# Mutating a helical minibinder against an H-type lectin domain

The target was an H-type lectin domain-containing protein from Roseobacteraceae, and the sequence used may represent one domain of it. Its binding site lay mostly on β-strands, with some adjoining loop residues.

Target sequence: MRNTTFRSQRTGVAQGDVEVFSEFDSGGSMWTGSGGRERRLNVRFDHPFRAIPAVQVTASLMDMHQDTAHRSELVAENISETGFDVVFRTWSDSRVARVRAAWMAIGDLPFEDDWDVE

Starting binder, 76 residues: SDERRRLFIIIFLAAWQEASQLPFDSLEEMKEFFYEEFLSNAEQLGVEFSEEELEEAKELGAEALRFEFARQAANQ

The two are predicted to dock like this:
Amino acid sequence: MRNTTFRSQRTGVAQGDVEVFSEFDSGGSMWTGSGGRERRLNVRFDHPFRAIPAVQVTASLMDMHQDTAHRSELVAENISETGFDVVFRTWSDSRVARVRAAWMAIGDLPFEDDWDVE
Amino acid sequence: SDERRRLFIIIFLAAWQEASQLPFDSLEEMKEFFYEEFLSNAEQLGVEFSEEELEEAKELGAEALRFEFARQAANQ
Repeated sequence: MRNTTFRSQRTGVAQGDVEVFSEFDSGGSMWTGSGGRERRLNVRFDHPFRAIPAVQVTASLMDMHQDTAHRSELVAENISETGFDVVFRTWSDSRVARVRAAWMAIGDLPFEDDWDVE
Repeated sequence: SDERRRLFIIIFLAAWQEASQLPFDSLEEMKEFFYEEFLSNAEQLGVEFSEEELEEAKELGAEALRFEFARQAANQ
């Protein structure tokens, strides 16, 4: 049985979750500040893809103050064969206590060196 | 082909995104939702996957969703 790959191509899935930030207790600027604000985490794959994978991030927890507008952008950026950045942005008077993100990357795995007798 | 493979990946990720945004009572319900979305997304793009490709989507999906389901439970 194959390791969840197509016979002619090797597809891999990498997935995980990250705490992008938690700033309620610390009083960090995502919770206490205003204006454009960003938090960025670099994610490294355990094993590189052969080509740039497709990456999706989703909020698994987003803890926002109930009295301000909910302004959020959660994206993957700088996607490469070795990793990507999880990026959260907010702006204006939004107050954000913490954010966790789930992510998935799917793409081609490196070819094993298979010799073709043809 | 490379094009079928890229379509498989796009369709797979879209279904995972949809499943990851919703709560489910069980992993089996989450898997069922994922597979139905996979099929629906394929139909919308006019892609007819082979039986082997559909089985691969189920197998990859089951592993990805087992991880995602456990992650959601830990965040409860």

All structures and effects on binding described here were computed, and none was measured.

Helix 1 of the binder initially lay across the target's hydrophobic residues A54, M104 and I106 and reached its polar Q56. Helix 3 met target Q15, G16 and D17. At each step, a script mutated the running best, which was the starting design at the outset. All mutations refer to the binder.

## Helix 1 and its surroundings

Step 1 combined R5Q and F8W, and predicted binding was essentially unchanged. Binder R5 had hydrogen-bonded to target Q9 and T11 and formed a salt bridge with D108, whereas the neutral glutamine only grazed T11. Neither aromatic residue at position 8 made a lasting target contact. The arginine's polar contacts therefore appeared dispensable, and the starting design was kept.

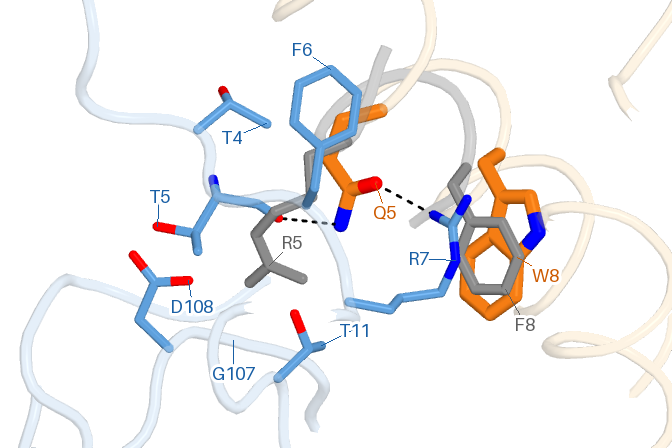
R5Q and F8W near target T11 and D108, with old side chains in gray, new ones in orange and target residues in blue. Here and below, any dashes link polar atoms that lie close in one sampled model; the discussion ignores those that don't recur across predictions.

In step 2, F8T with F12M reduced predicted binding, and the model could not place the binder reliably. Binder F12 had rested against target M104 and I106, while F8 had no stable contact. A flexible methionine may cover that hydrophobic surface less well than a ring, although F8T could also have affected the binder's fold.

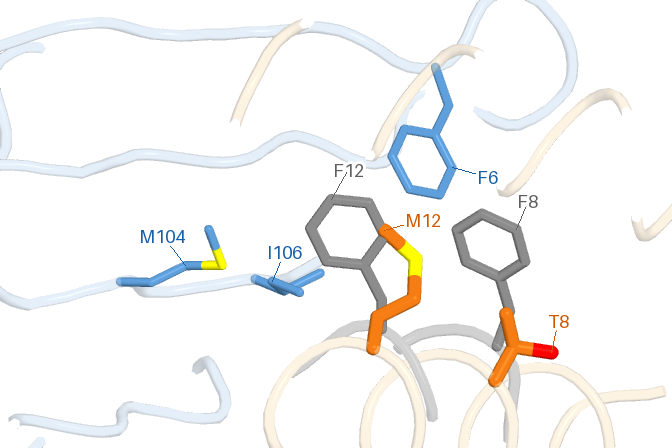
F12M and F8T with target F6, M104 and I106.

Q21K, in step 3, left predicted binding about the same. Both side chains merely brushed target T58, so the added positive charge at this edge of helix 1 apparently found no partner.

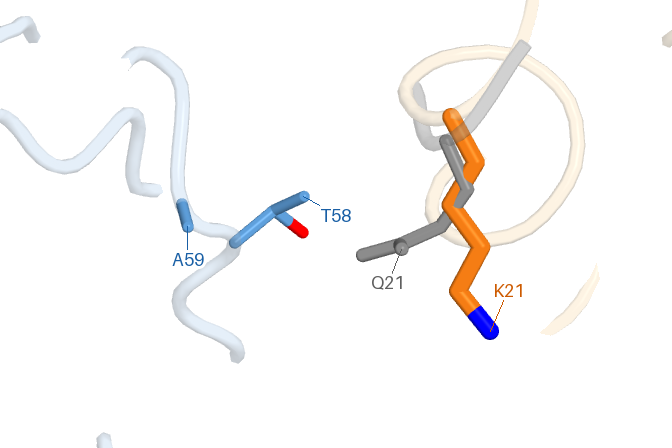
Q21K beside target T58 and A59.

The step 4 variant, L13E with A64H, was predicted to bind far worse and had no dependable binding orientation. Binder L13 had lain against target A54, M104 and I106, a nonpolar setting poorly suited to a carboxylate. The backbone of A64, in helix 3, had hydrogen-bonded to target Q15, and a histidine may have crowded that close approach.

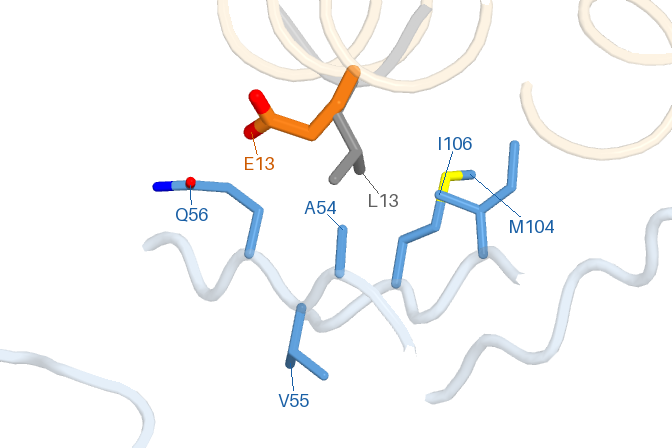
L13E near target A54, M104 and I106, with the variant superposed on the earlier design's pose.

Step 5 introduced E53R with no appreciable effect on predicted binding. The glutamate in helix 3 had not engaged the target consistently, and the arginine only skimmed target Q9. The position seemed too peripheral for charge reversal to matter.

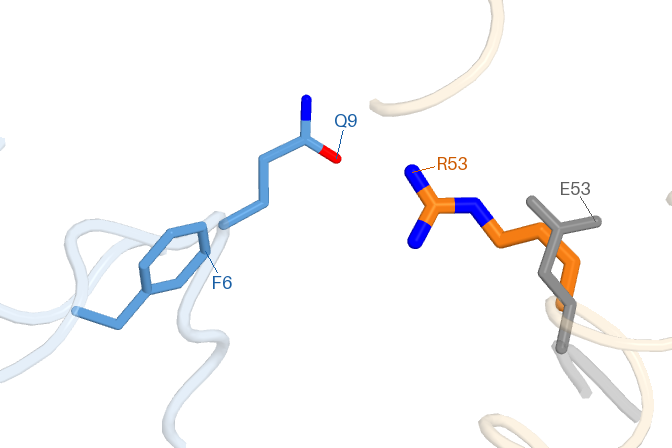
E53R near target F6 and Q9.

## The middle of helix 1

Step 6 paired L13E with S20A, and predicted binding was reduced. The placement of the binder was again uncertain. Binder S20 had scarcely reached target T58, so the charge introduced beside target A54, M104 and I106 was the likelier cause. Both variants containing L13E had lost ground, though neither tested it alone.

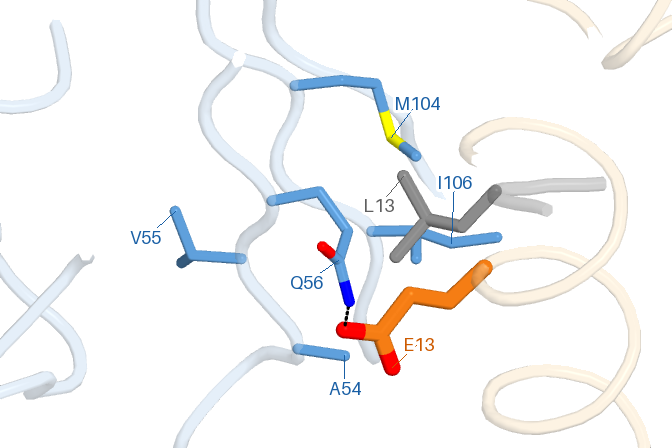
L13E with target A54, Q56, M104 and I106.

L13F, W16D and F67K together, in step 7, were expected to hurt binding greatly, and no credible complex emerged. Besides enlarging residue 13, they removed binder W16 from target Q56, T58, W103 and M104, and binder F67 from target Q15 and G16. Replacing these rings with charges probably sacrificed buried surface on both helices, but the individual effects could not be separated.

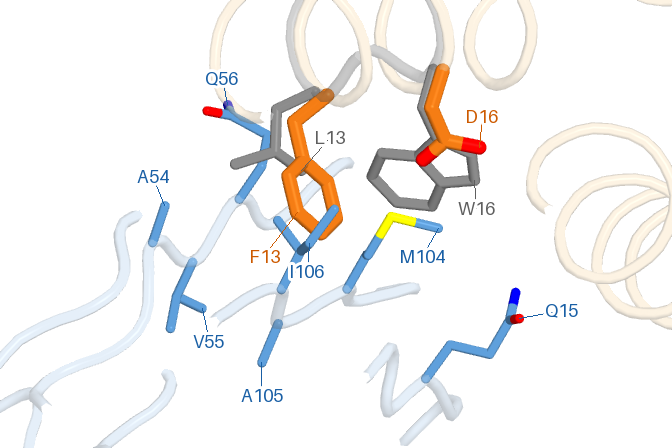
L13F and W16D near target Q56, M104 and I106, with the variant overlaid on the earlier design's pose.

In step 8, W16F improved predicted binding and became the running best. The phenylalanine retained target Q56 and M104 but gave up the tryptophan's contacts with T58 and W103. Binder L13 also lost its packing against target M104 and I106. These losses did not explain the gain, although a smaller ring may have let helix 1 settle more comfortably.

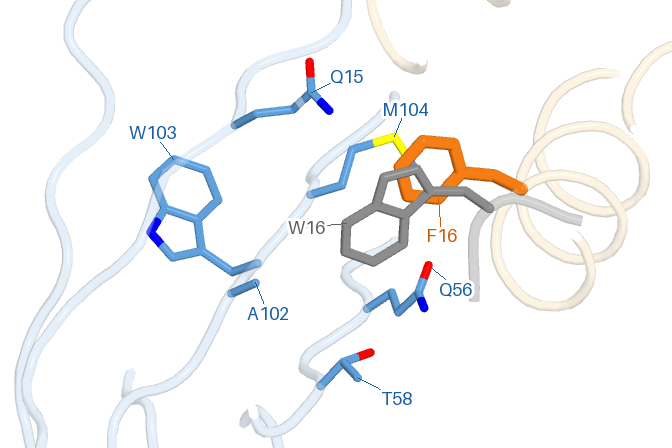
W16F among target Q56, T58, W103 and M104.

Step 9 added S20W and A64G, which sharply reduced predicted binding and left the binder's position unresolved. In the running best, binder S20 hydrogen-bonded to target Q56, and tryptophan replaced that small hydroxyl-bearing residue with considerable bulk. Glycine could in principle preserve the backbone bond from residue 64 to target Q15, but it tends to destabilize helices. Either mutation could have been responsible.

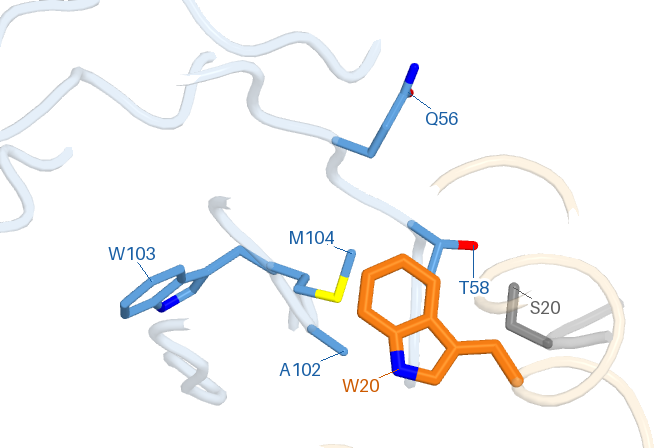
S20W near target Q56, T58 and M104.

With F16D and Q17E, the step 10 variant was predicted to bind much worse, and it could not be positioned with confidence. Binder F16 had contacted target Q56 and M104, and binder Q17 had lain against Q56. Adjacent carboxylates would be costly to bury there. As in step 7, aspartate at position 16 accompanied a large loss, consistent with a preference for a hydrophobic ring over target M104.

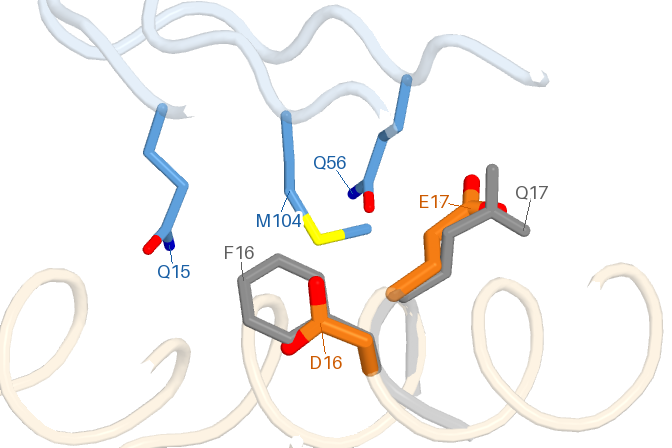
F16D and Q17E near target Q15, Q56 and M104, with the variant placed on the earlier design's pose.

## Helix 3 and the start of helix 1

Predicted binding was effectively unchanged by E63D in step 11. Both acidic residues made only glancing contact with target Q15, so shortening this helix 3 side chain altered little.

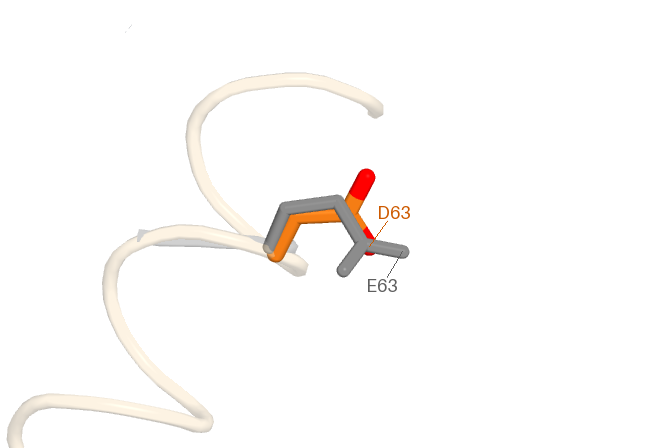
E63D, with no target residue close enough to be drawn.

Step 12 combined R5H with F67Y, and the variant was predicted to bind better. Binder R5 had been touching target Q9 and hydrogen-bonding to T11, while the histidine hydrogen-bonded to both T11 and D108. The tyrosine preserved the phenylalanine's packing on target Q15 and G16. A compact hydrogen-bonding ring may suit the polar patch at position 5, but neither mutation was tested alone. Both entered the running best.

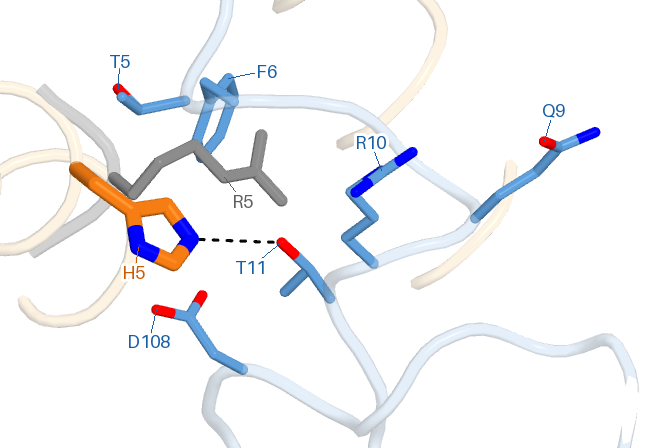
R5H beside target Q9, T11 and D108.

In step 13, I9L, L13A and L45E together improved predicted binding, and the binder shifted on the target. Binder L9 kept the isoleucine's contact with target I106 and also reached G107. L13 had been packing against target Q56, whereas the alanine only lightly touched A54, Q56, M104 and I106. Position 45, in helix 2, had no persistent target contact in either form.

In the shifted arrangement, binder R6 and Q17 gained hydrogen bonds to the backbones of target I52 and V57, respectively. Binder H5 lost its bond to target T11, and Y67 its contact with G16. Less bulk at position 13 may have allowed helix 1 to reseat, although no mutation could be credited individually. All three were carried forward.

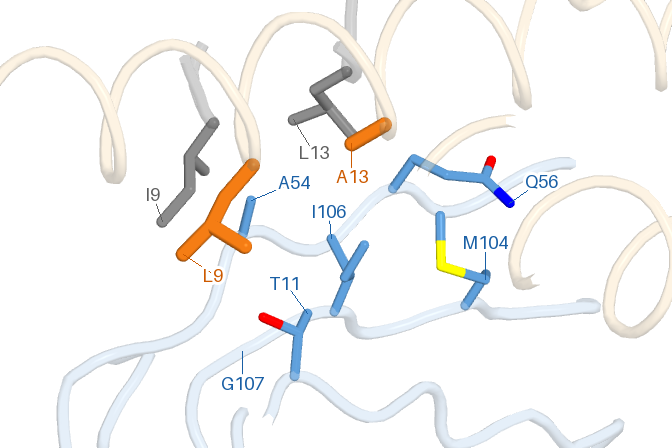
I9L and L13A with target A54, Q56, M104, I106 and G107.

## The surface around target V13 and I106

E56M and L60K, in step 14, left predicted binding much as it was. Binder E56 had hydrogen-bonded to target T11, and the methionine packed against it instead. L60 had covered target T11 and V13; the lysine kept V13 and hydrogen-bonded to the T11 backbone, while binder F12 lost contact with V13. Lysine's long aliphatic stem probably stood in for leucine. The running best was retained.

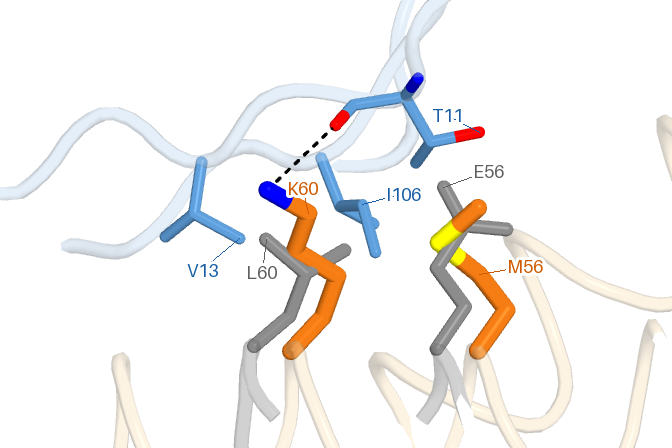
L60K and E56M with target T11, V13 and I106.

Step 15, F12H with F16R, greatly reduced predicted binding and yielded no reliable placement. Binder F12 had covered target V13, M104 and I106, and F16 had rested on M104. A polar ring and a charged side chain were presumably poor partners for this hydrophobic surface.

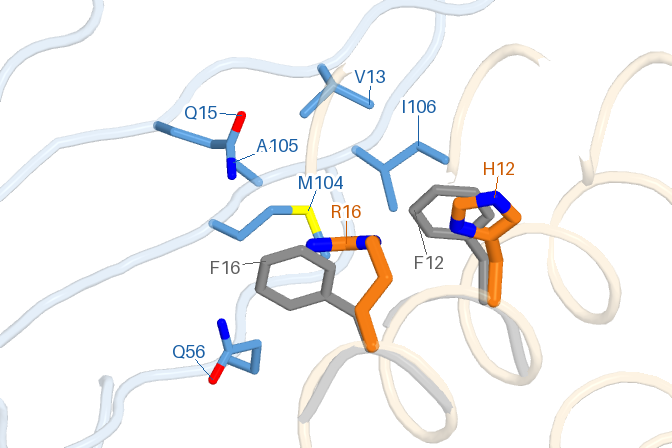
F16R and F12H near target V13, M104 and I106, with the variant superposed on the earlier design's pose.

The combination of H5F, L9I and R71Y in step 16 was expected to hurt binding severely, and the binding mode became uncertain. Phenylalanine could not reproduce the hydrogen bonds of binder H5 to target Q9 and D108. L9, which touched target I106 and G107, reverted to isoleucine. In helix 3, R71 had packed against target D17 and A102 and formed a salt bridge with D17, which tyrosine could not supply. Since earlier designs accommodated I9, the lost polar contacts were plausible causes, though none was isolated.

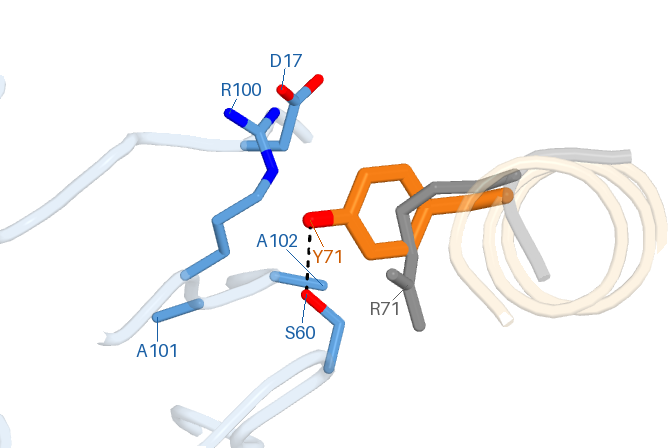
R71Y near target D17, S60 and A102.

In step 17, L9W with L60F was predicted to bind far worse, with no well-defined complex. Binder L9 had fitted against target I106 and G107, and L60 against T11 and V13. The replacements were also hydrophobic, which suggested that one or both rings were too large for the space.

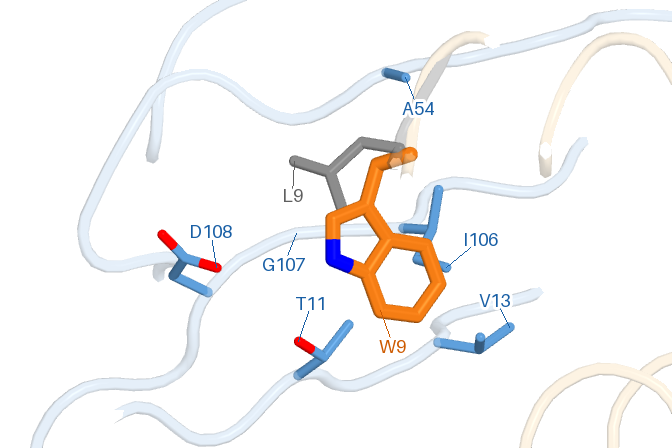
L9W near target T11, I106 and G107, with the variant overlaid on the earlier design's pose.

Predicted binding was reduced by F12V and E56M in step 18. The valine reached only target I106, abandoning V13 and M104, and the methionine grazed target Q9 and T11 without the glutamate's hydrogen bond. Binder L9 lost target G107, and L60 moved from V13 to I106. Because E56M had been tolerated alongside L60K, the smaller side chain at position 12 was the more likely cause.

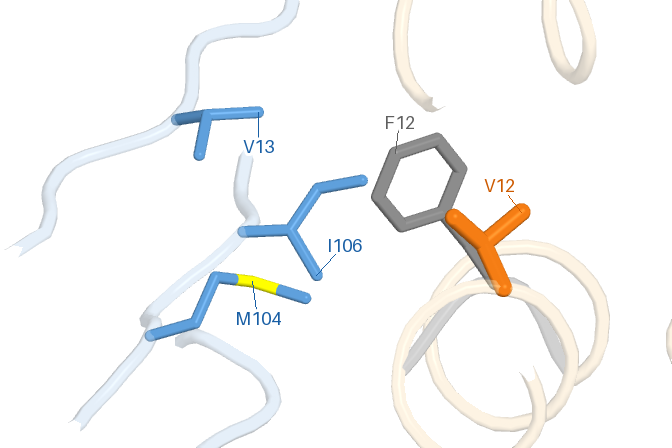
F12V with target V13, M104 and I106.

Step 19 paired A13I with L60A, and predicted binding was greatly reduced. The isoleucine packed against target A54, V55, Q56, M104 and I106, yet binder Q17 lost its hydrogen bond to the V57 backbone. Alanine at position 60 gave up target T11 and V13 and contacted F6 instead. Bulk at position 13 may have displaced helix 1, or the shortened residue 60 may have left a gap. More contact at one position did not ensure a better interface.

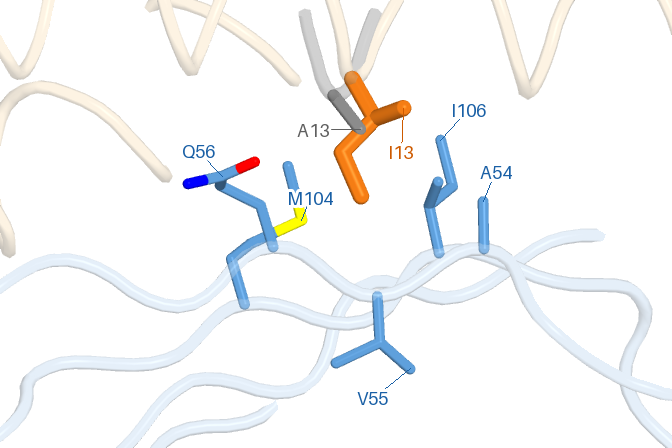
A13I among target A54, V55, Q56, M104 and I106.

## The resulting interface

The best design overall came from step 13 and carried R5H, I9L, L13A, W16F, L45E and F67Y. It was predicted to bind far better than the starting design, and its interface was modelled with confidence.

Final binder: SDERHRLFLIIFAAAFQEASQLPFDSLEEMKEFFYEEFLSNAEQEGVEFSEEELEEAKELGAEALRYEFARQAANQ

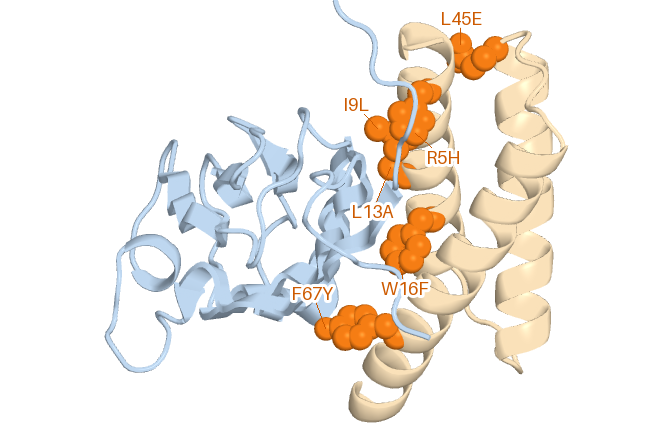
The final complex, with the target in pale blue, the binder in pale orange and side chains differing from the start as orange spheres.

## What the target wants from a binder

The predictions favored a closely fitted hydrophobic face on helix 1. It consisted of leucine at binder position 9 against target I106 and G107, phenylalanine at 12 over V13, M104 and I106, and phenylalanine rather than tryptophan at 16 on M104. A small alanine at 13 belonged to the best combination. On helix 3, position 60 appeared to need an aliphatic stretch reaching target V13, supplied by leucine or lysine. Alanine at 64 and tyrosine at 67 lay against target Q15.

Polar contacts bordered this core. Binder H5 bonded to target Q9 and D108, R6 and Q17 to the backbones of target I52 and V57, and R71 to target D17. The bond from binder E56 to target T11 seemed replaceable, and the substitutions at positions 21, 53 and 63 made little difference.

The predictions disfavored variants with charges at 13 or 16, smaller or more polar residues at 12, large rings at 9 and 60, or nonpolar and uncharged rings at 5 and 71. They also disfavored those replacing A64 or combining a larger residue 13 with a truncated residue 60. These losses all involved combined mutations, so the evidence supported the overall pattern more firmly than any single substitution.